The target is Selenoprotein W from Euplotes crassus.

Target sequence: MDSTTKGHIVVNYCGGCGYLPKARYVQEAVENRFPGDFSFDLKADVGKTGRLEVTVFVGDDTEGKLVHSKDKGQGFVKDSNVDSVLDSIAALLE

Starting binder sequence: MNERFIRKGMREYVEYVAEYKKAGAEEFSEELVYNFFYGYAEFWADQNGEDVEELKREFREYFENNRDLFRYLWLMQ

Predicted structure:
């Protein structure tokens, strides 16, 4: 983890579903919008959890903010909704 | 057939399976393979300016003709 970053992002994804590329899409989108601002941890769930969950930890905050949740019905992060996810992250940095 | 897409996708698949099995992996799943490669096709198409639906079609054809290879690669990790 880079100690000079503004925060840390965890993406919990369904390992049994093969969702790593979906998680990488999130990482790439964030890195494009916020270059150098975040470290990442893409964590595979064991089994078929079906989830894709994006949690942002700002500064040294130990309680993350969930900015996207497939479990709550938001689906995958894709072109149609990625700007909304990025805007939510930007709001956390204000 | 986009041989570069398929070849790199297979390398990515093997690496993914190796790591996932270390975490306590389940049985081989064709659903996992489809989801992985469809997501990878989307990433590849964005990075390389290619047609995602064509990449998915090429993957489906490749997988359907090589199902035993995908199961074998899973088992060997």
């Amino acid at each position: 983890m880079d100690s000079t970053t503004k925060g840390h992002i965890v993406v919990n994804y369904c390992g049994g579903c093969g969702y790593l590329p979906k998680a990488r899409y999130v990482q790439e989108a964030v890195e494009n919008r916020f270059p150098g601002d975040f470290s990442f941890d893409l964590k595979a769930d064991v089994g078929k959890t079906g989830r894709l969950e994006v949690t942002v930890f700002v500064g040294d905050d130990t309680e993350g903010k969930l900015v996207h949740s497939k479990d709550k019905g938001q689906g995958f992060v894709k072109d149609s909704n990625v700007d909304s996810v990025l805007d939510s992250i930007a709001a956390l940095l204000e | 057939m986009n041989e570069r897409f398929i070849r790199k996708g297979m390398r990515e698949y093997v690496e993914y399976v190796a790591e996932y099995k270390k975490a306590g992996a389940e049985e081989f799943s064709e659903e996992l393979v489809y989801n992985f490669f469809y997501g990878y096709a989307e990433f590849w198409a964005d990075q390389n300016g290619e047609d995602v639906e064509e990449l998915k079609r090429e993957f489906r054809e490749y997988f359907e003709n090589n199902r035993d290879l995908f199961r074998y690669l899973w088992l060997m990790q």

All structures and outcomes below are predictions from a structural model, plausible but not verified by experiment.

What does Gln47Arg, in the binder's second helix, do to the starting design?

It is predicted to be neutral. Gln47 has no steady contact, whereas arginine lies against target Tyr25 and forms a salt bridge with target Glu28. The binder also shifts, gaining contacts through its Glu15 and Asn35 but losing those of Leu32, so gains and losses may cancel. The starting design remains the current lead.

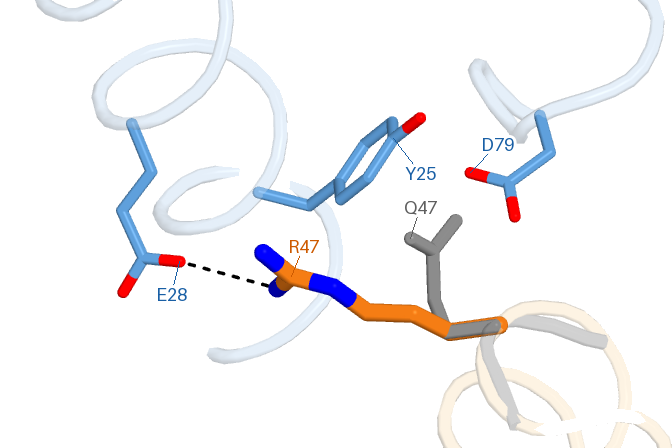
Gln47Arg near target Tyr25, Glu28 and Asp79, with the old binder laid onto the new pose (old side chain gray, new orange, target residues blue). Dashes in these pictures mark polar contacts in a single prediction; the discussion ignores those that don't recur across predictions.

How does the binder fare with Glu26His + Ser29Trp + Phe36Pro?

Predicted affinity falls sharply, and the substitutions are dropped. In the current lead, loop residue Glu26 has no steady partner, nearby Ser29 hydrogen-bonds to target Lys48, and Phe36 rests on target Pro21. The variant cannot be placed reliably. Proline may disrupt the second helix, but its effect is not isolated.

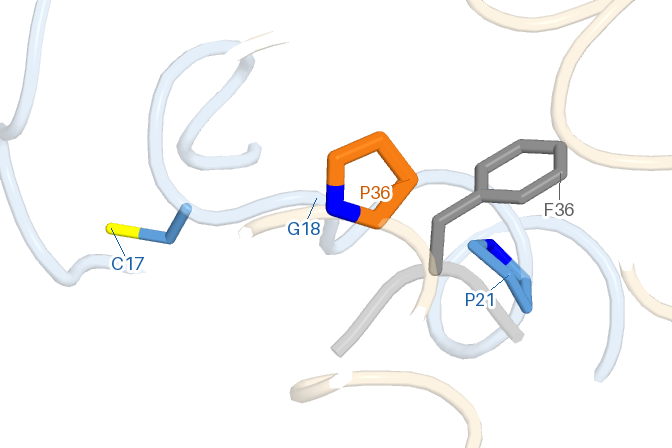
Phe36Pro beside target Cys17, Gly18 and Pro21.

What follows from Ser29Ala + Leu32Phe + Glu42Ser?

This design is predicted to bind far worse and is set aside. Its position on the target is uncertain. Alanine cannot keep Ser29's side-chain hydrogen bonding, serine cannot reproduce Glu42's salt bridge to target Lys22, and phenylalanine may crowd target Gly16, Cys17 and Gly18, where Leu32 sat. Any of these could contribute.

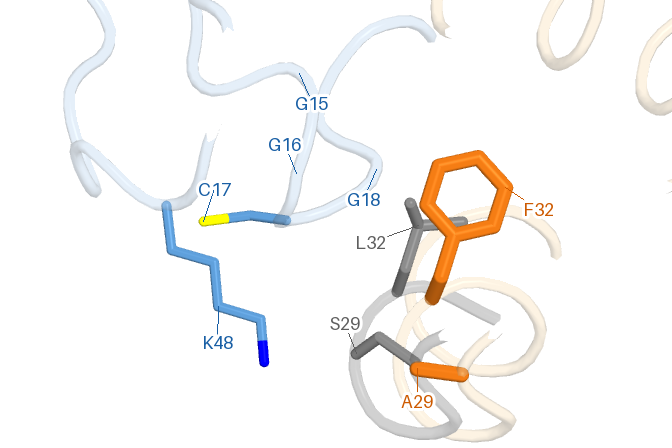
Leu32Phe and Ser29Ala with target Gly15 to Gly18 and Lys48.

What is the effect of Tyr20Ile, in the binder's first helix?

It is predicted to be deleterious, so tyrosine stays. Tyr20 covers target Gly15, Gly16 and Val46 and hydrogen-bonds to the backbone of target Gly16 and Gly47. Isoleucine is shorter and has no hydroxyl, which may explain why no dependable bound arrangement emerges.

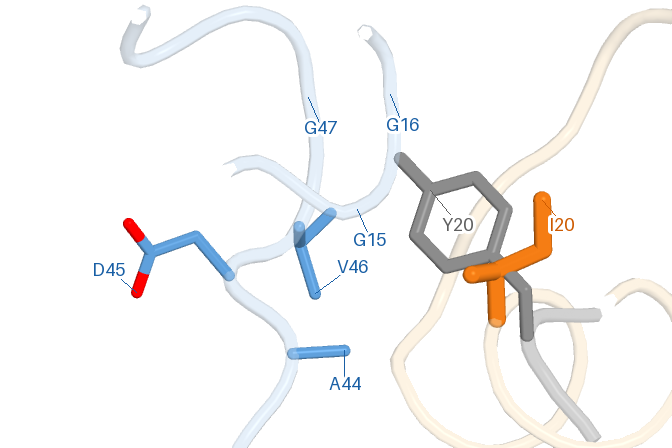
Tyr20Ile among target Gly15, Gly16 and Ala44 to Gly47.

How does Glu12Met + Tyr16His + Gln47Arg compare with the current lead?

Predicted affinity rises, and this design becomes the current lead. In the first helix, Met12 trades a salt bridge with target Arg24 for packing against target Leu20, Pro21 and Arg24, while binder Glu15 takes over the charge pairing. His16 keeps the tyrosine's contacts, including the hydrogen bond to the backbone of target Gly15. Arg47 pairs with target Glu28. Added nonpolar contact is a plausible benefit, but although Gln47Arg was neutral alone, no single substitution can be credited.

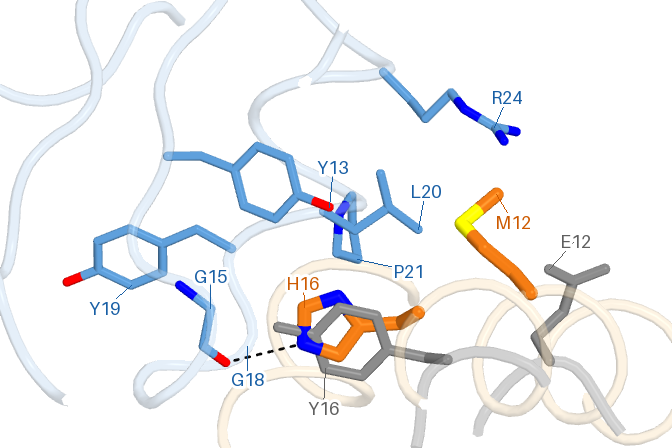
Tyr16His and Glu12Met with target residues including Gly15, Leu20, Pro21 and Arg24.

What happens with Phe43Leu, in the binder's second helix?

The design is predicted to bind better, and leucine is carried forward. Phenylalanine lay against target Tyr25 and Glu28, while leucine contacts Pro21, Lys22 and Tyr25. The smaller side chain seems to settle more readily between these turns of the target helix.

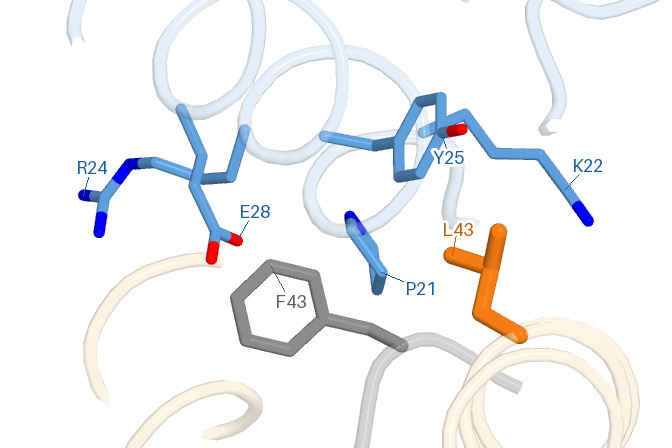
Phe43Leu against target Pro21, Lys22, Arg24, Tyr25 and Glu28.

How does Tyr20Ile behave in this new background?

Predicted affinity falls steeply, and the current lead stands. Isoleucine reaches only target Gly15, giving up the packing on Gly16 and Val46 and the backbone hydrogen bonds. Binder Glu15 also loses its salt bridge to target Arg24. Hydrophobicity alone appears insufficient here.

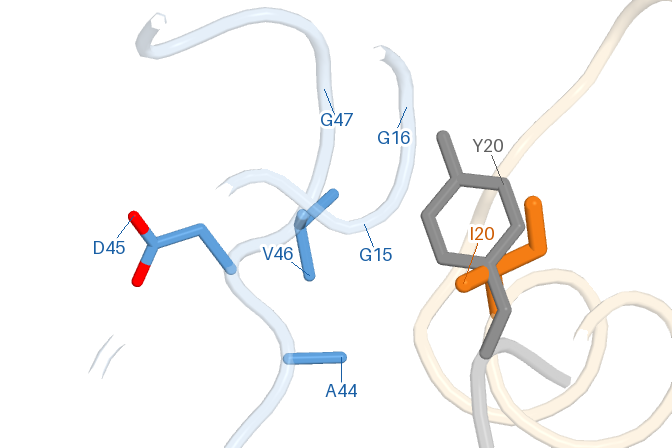
Tyr20Ile with target Gly15, Gly16 and Ala44 to Gly47.

What about Tyr40Phe, in the binder's second helix?

Predicted affinity is about the same, and the substitution is not adopted. Either ring sits on target Pro21, suggesting that this hydroxyl adds little.

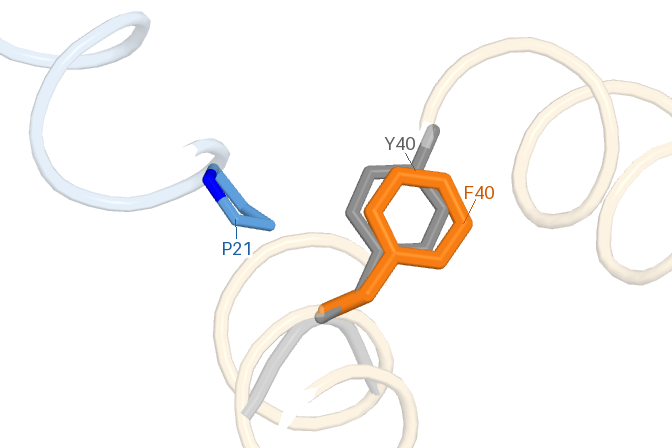
Tyr40Phe next to target Pro21.

Where does Tyr20Gln + Glu42Leu + Leu43Met leave the binder?

The combination is predicted to be strongly deleterious and is discarded. It removes the ring that spans the target's loops, eliminates the charge facing target Lys22, and alters the side chain against target Pro21 and Tyr25. With no trustworthy model of the complex, the blame cannot be divided, though losing Tyr20 is a reasonable suspect.

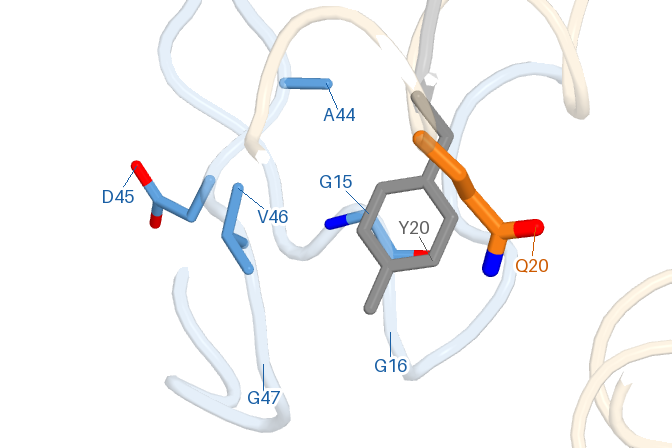
Tyr20Gln laid onto the earlier design's pose, near target Gly15, Gly16 and Ala44 to Gly47.

What does Leu43Val do?

It is predicted to be beneficial and joins the current lead. Valine touches the same target residues as leucine, Pro21, Lys22 and Tyr25, while binder Asn35 gains contact with target Cys17. The compact side chain may let the second helix sit more snugly.

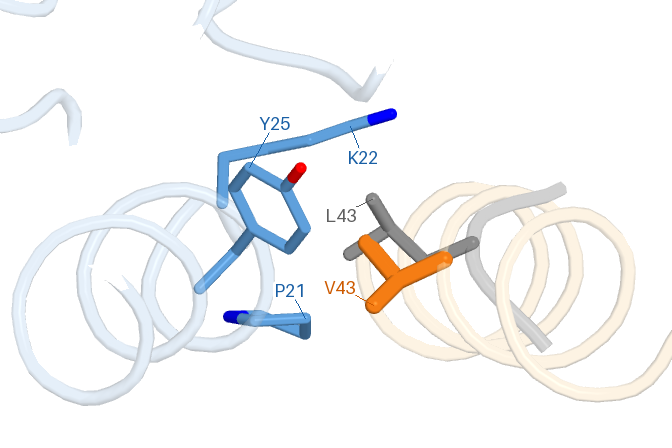
Leu43Val facing target Pro21, Lys22 and Tyr25.

With Val43 in the binder, what comes of Tyr40Phe?

Again it is predicted to be neutral, and tyrosine is retained. Contact with target Pro21 persists, so the ring appears sufficient in both backgrounds.

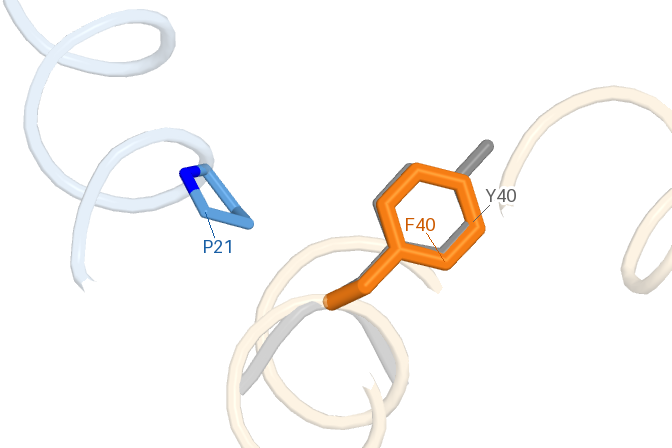
Tyr40Phe with target Pro21.

How does the design respond to Gly24Tyr, in the loop between the binder's helices?

It is predicted to bind much worse, so glycine is kept. Gly24 only grazes target Val46, whereas tyrosine lies along target Ala44, Asp45 and Val46 and hydrogen-bonds to their backbone. However, binder His16 loses its hydrogen bond to target Gly15 and its contact with Gly18, and binder Tyr20 comes away from target Val46. The new ring probably displaces interactions worth more than those it adds.

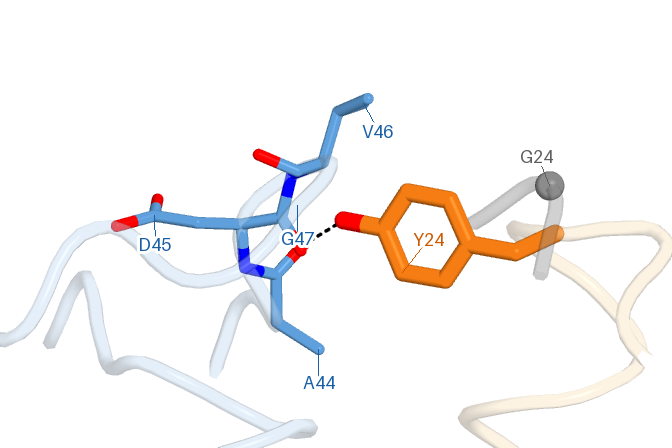
Gly24Tyr alongside target Ala44 to Gly47.

What is the result of Asp46Tyr, in the binder's second helix?

Predicted affinity falls, leaving the current lead unchanged. Asp46 sits against target Asp79 despite their like charges, and tyrosine replaces that pairing with a hydrogen bond. Yet binder Asn35 loses contact with target Cys17, and binder Val43 with target Lys22. The added bulk may unseat the helix enough to outweigh the relief from repulsion.

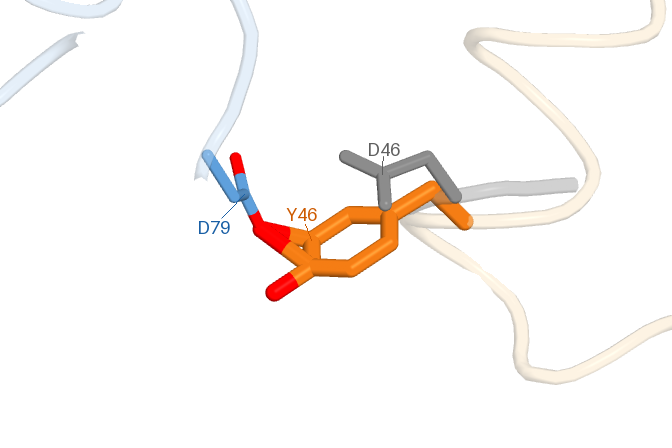
Asp46Tyr opposite target Asp79.

How does Val43Ala turn out?

A large fall in predicted affinity means valine stays. Alanine merely brushes target Tyr25 and no longer reaches Pro21 or Lys22, and binder Asn35 parts from target Cys17. Together with the phenylalanine and leucine designs, this suggests a size optimum: shrinking the side chain helps only while it still fills the space.

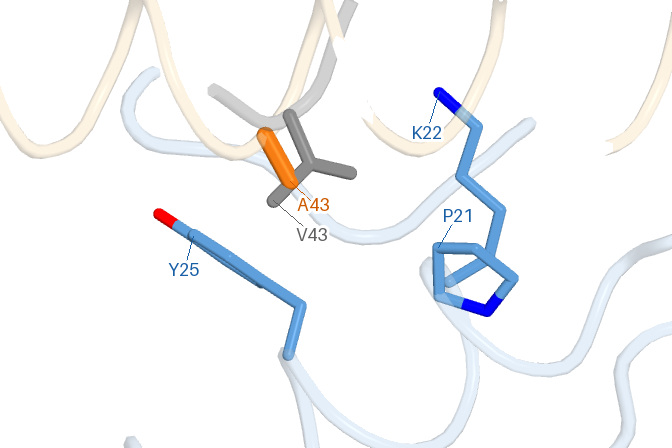
Val43Ala with target Pro21, Lys22 and Tyr25.

What does the binder make of Tyr20Lys?

The substitution is predicted to be highly deleterious and is not kept. Lysine only skims target Gly15 and Gly16, without tyrosine's backbone hydrogen bonds, and binder His16 loses its hold on target Gly15 and Gly18. New contacts from binder Asn35 and Phe36 do not compensate. A flexible, charged chain seems a poor replacement for a rigid ring with a hydroxyl at its tip.

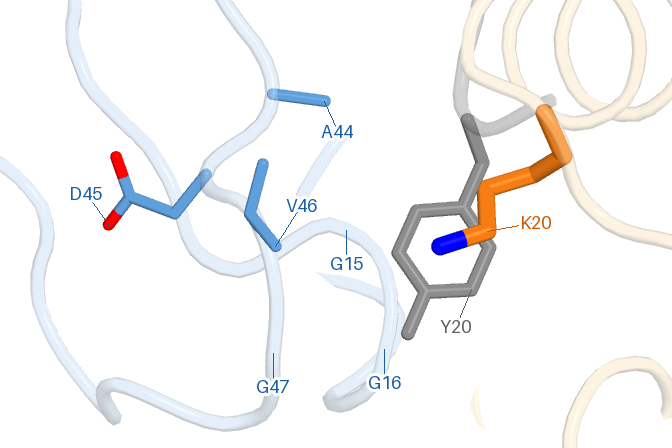
Tyr20Lys near target Gly15, Gly16 and Ala44 to Gly47.

What changes with Gly39Ala, in the binder's second helix?

Predicted affinity rises, and alanine enters the current lead. Glycine lightly touches target Pro21 and Lys22, and alanine extends that light contact to Gly18 and Tyr19. Binder Asn35 gains a hydrogen bond to the backbone of target Gly16. The methyl group may fill a small gap, and alanine may also steady the helix.

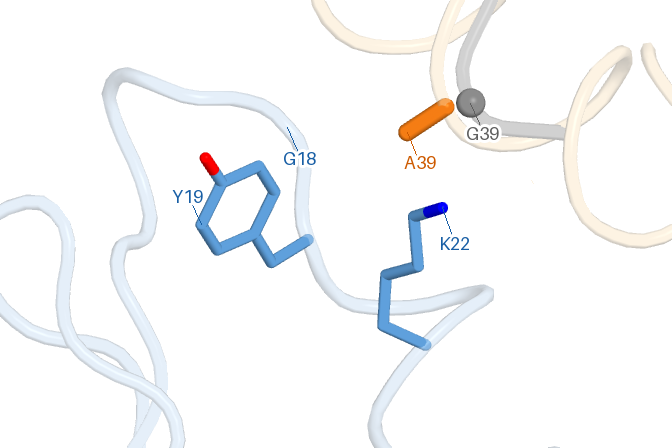
Gly39Ala beside target Gly18, Tyr19 and Lys22.

The best design overall carries Glu12Met + Tyr16His + Gly39Ala + Phe43Val + Gln47Arg and is predicted to bind far better than the start, with a confidently modelled interface.

Final binder sequence: MNERFIRKGMRMYVEHVAEYKKAGAEEFSEELVYNFFYAYAEVWADRNGEDVEELKREFREYFENNRDLFRYLWLMQ

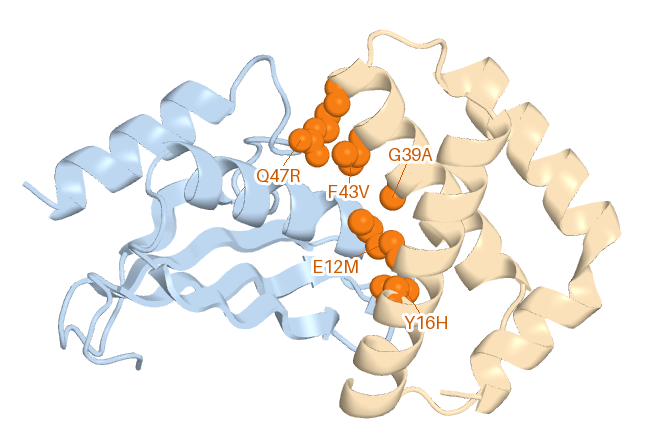
The final complex, with the target pale blue, the binder pale orange and side chains that differ from the start as orange spheres.

The predictions favor a binder that engages the target's exposed backbone around Gly15, Gly16 and Gly47. Binder Tyr20 is central, supplying a ring and a hydroxyl that no tested replacement matches, while His16 and Asn35 add backbone hydrogen bonds. Along the target helix from Leu20 to Tyr25, they favor closely fitted nonpolar groups on the binder: valine at 43, alanine at 39 and either tyrosine or phenylalanine at 40, accompanied by Met12 and Phe36. Around this core, binder Glu15, Glu31, Glu42 and Arg47 pair with target Arg24, Lys48, Lys22 and Glu28 respectively, although no individual salt bridge is shown to be essential.

The predictions disfavor replacing binder Tyr20, making position 43 larger or smaller than valine, and placing a bulky tyrosine at 24 or 46, where new contacts come at the expense of existing ones. Proline within the second helix is also suspect, though it appears only alongside other substitutions.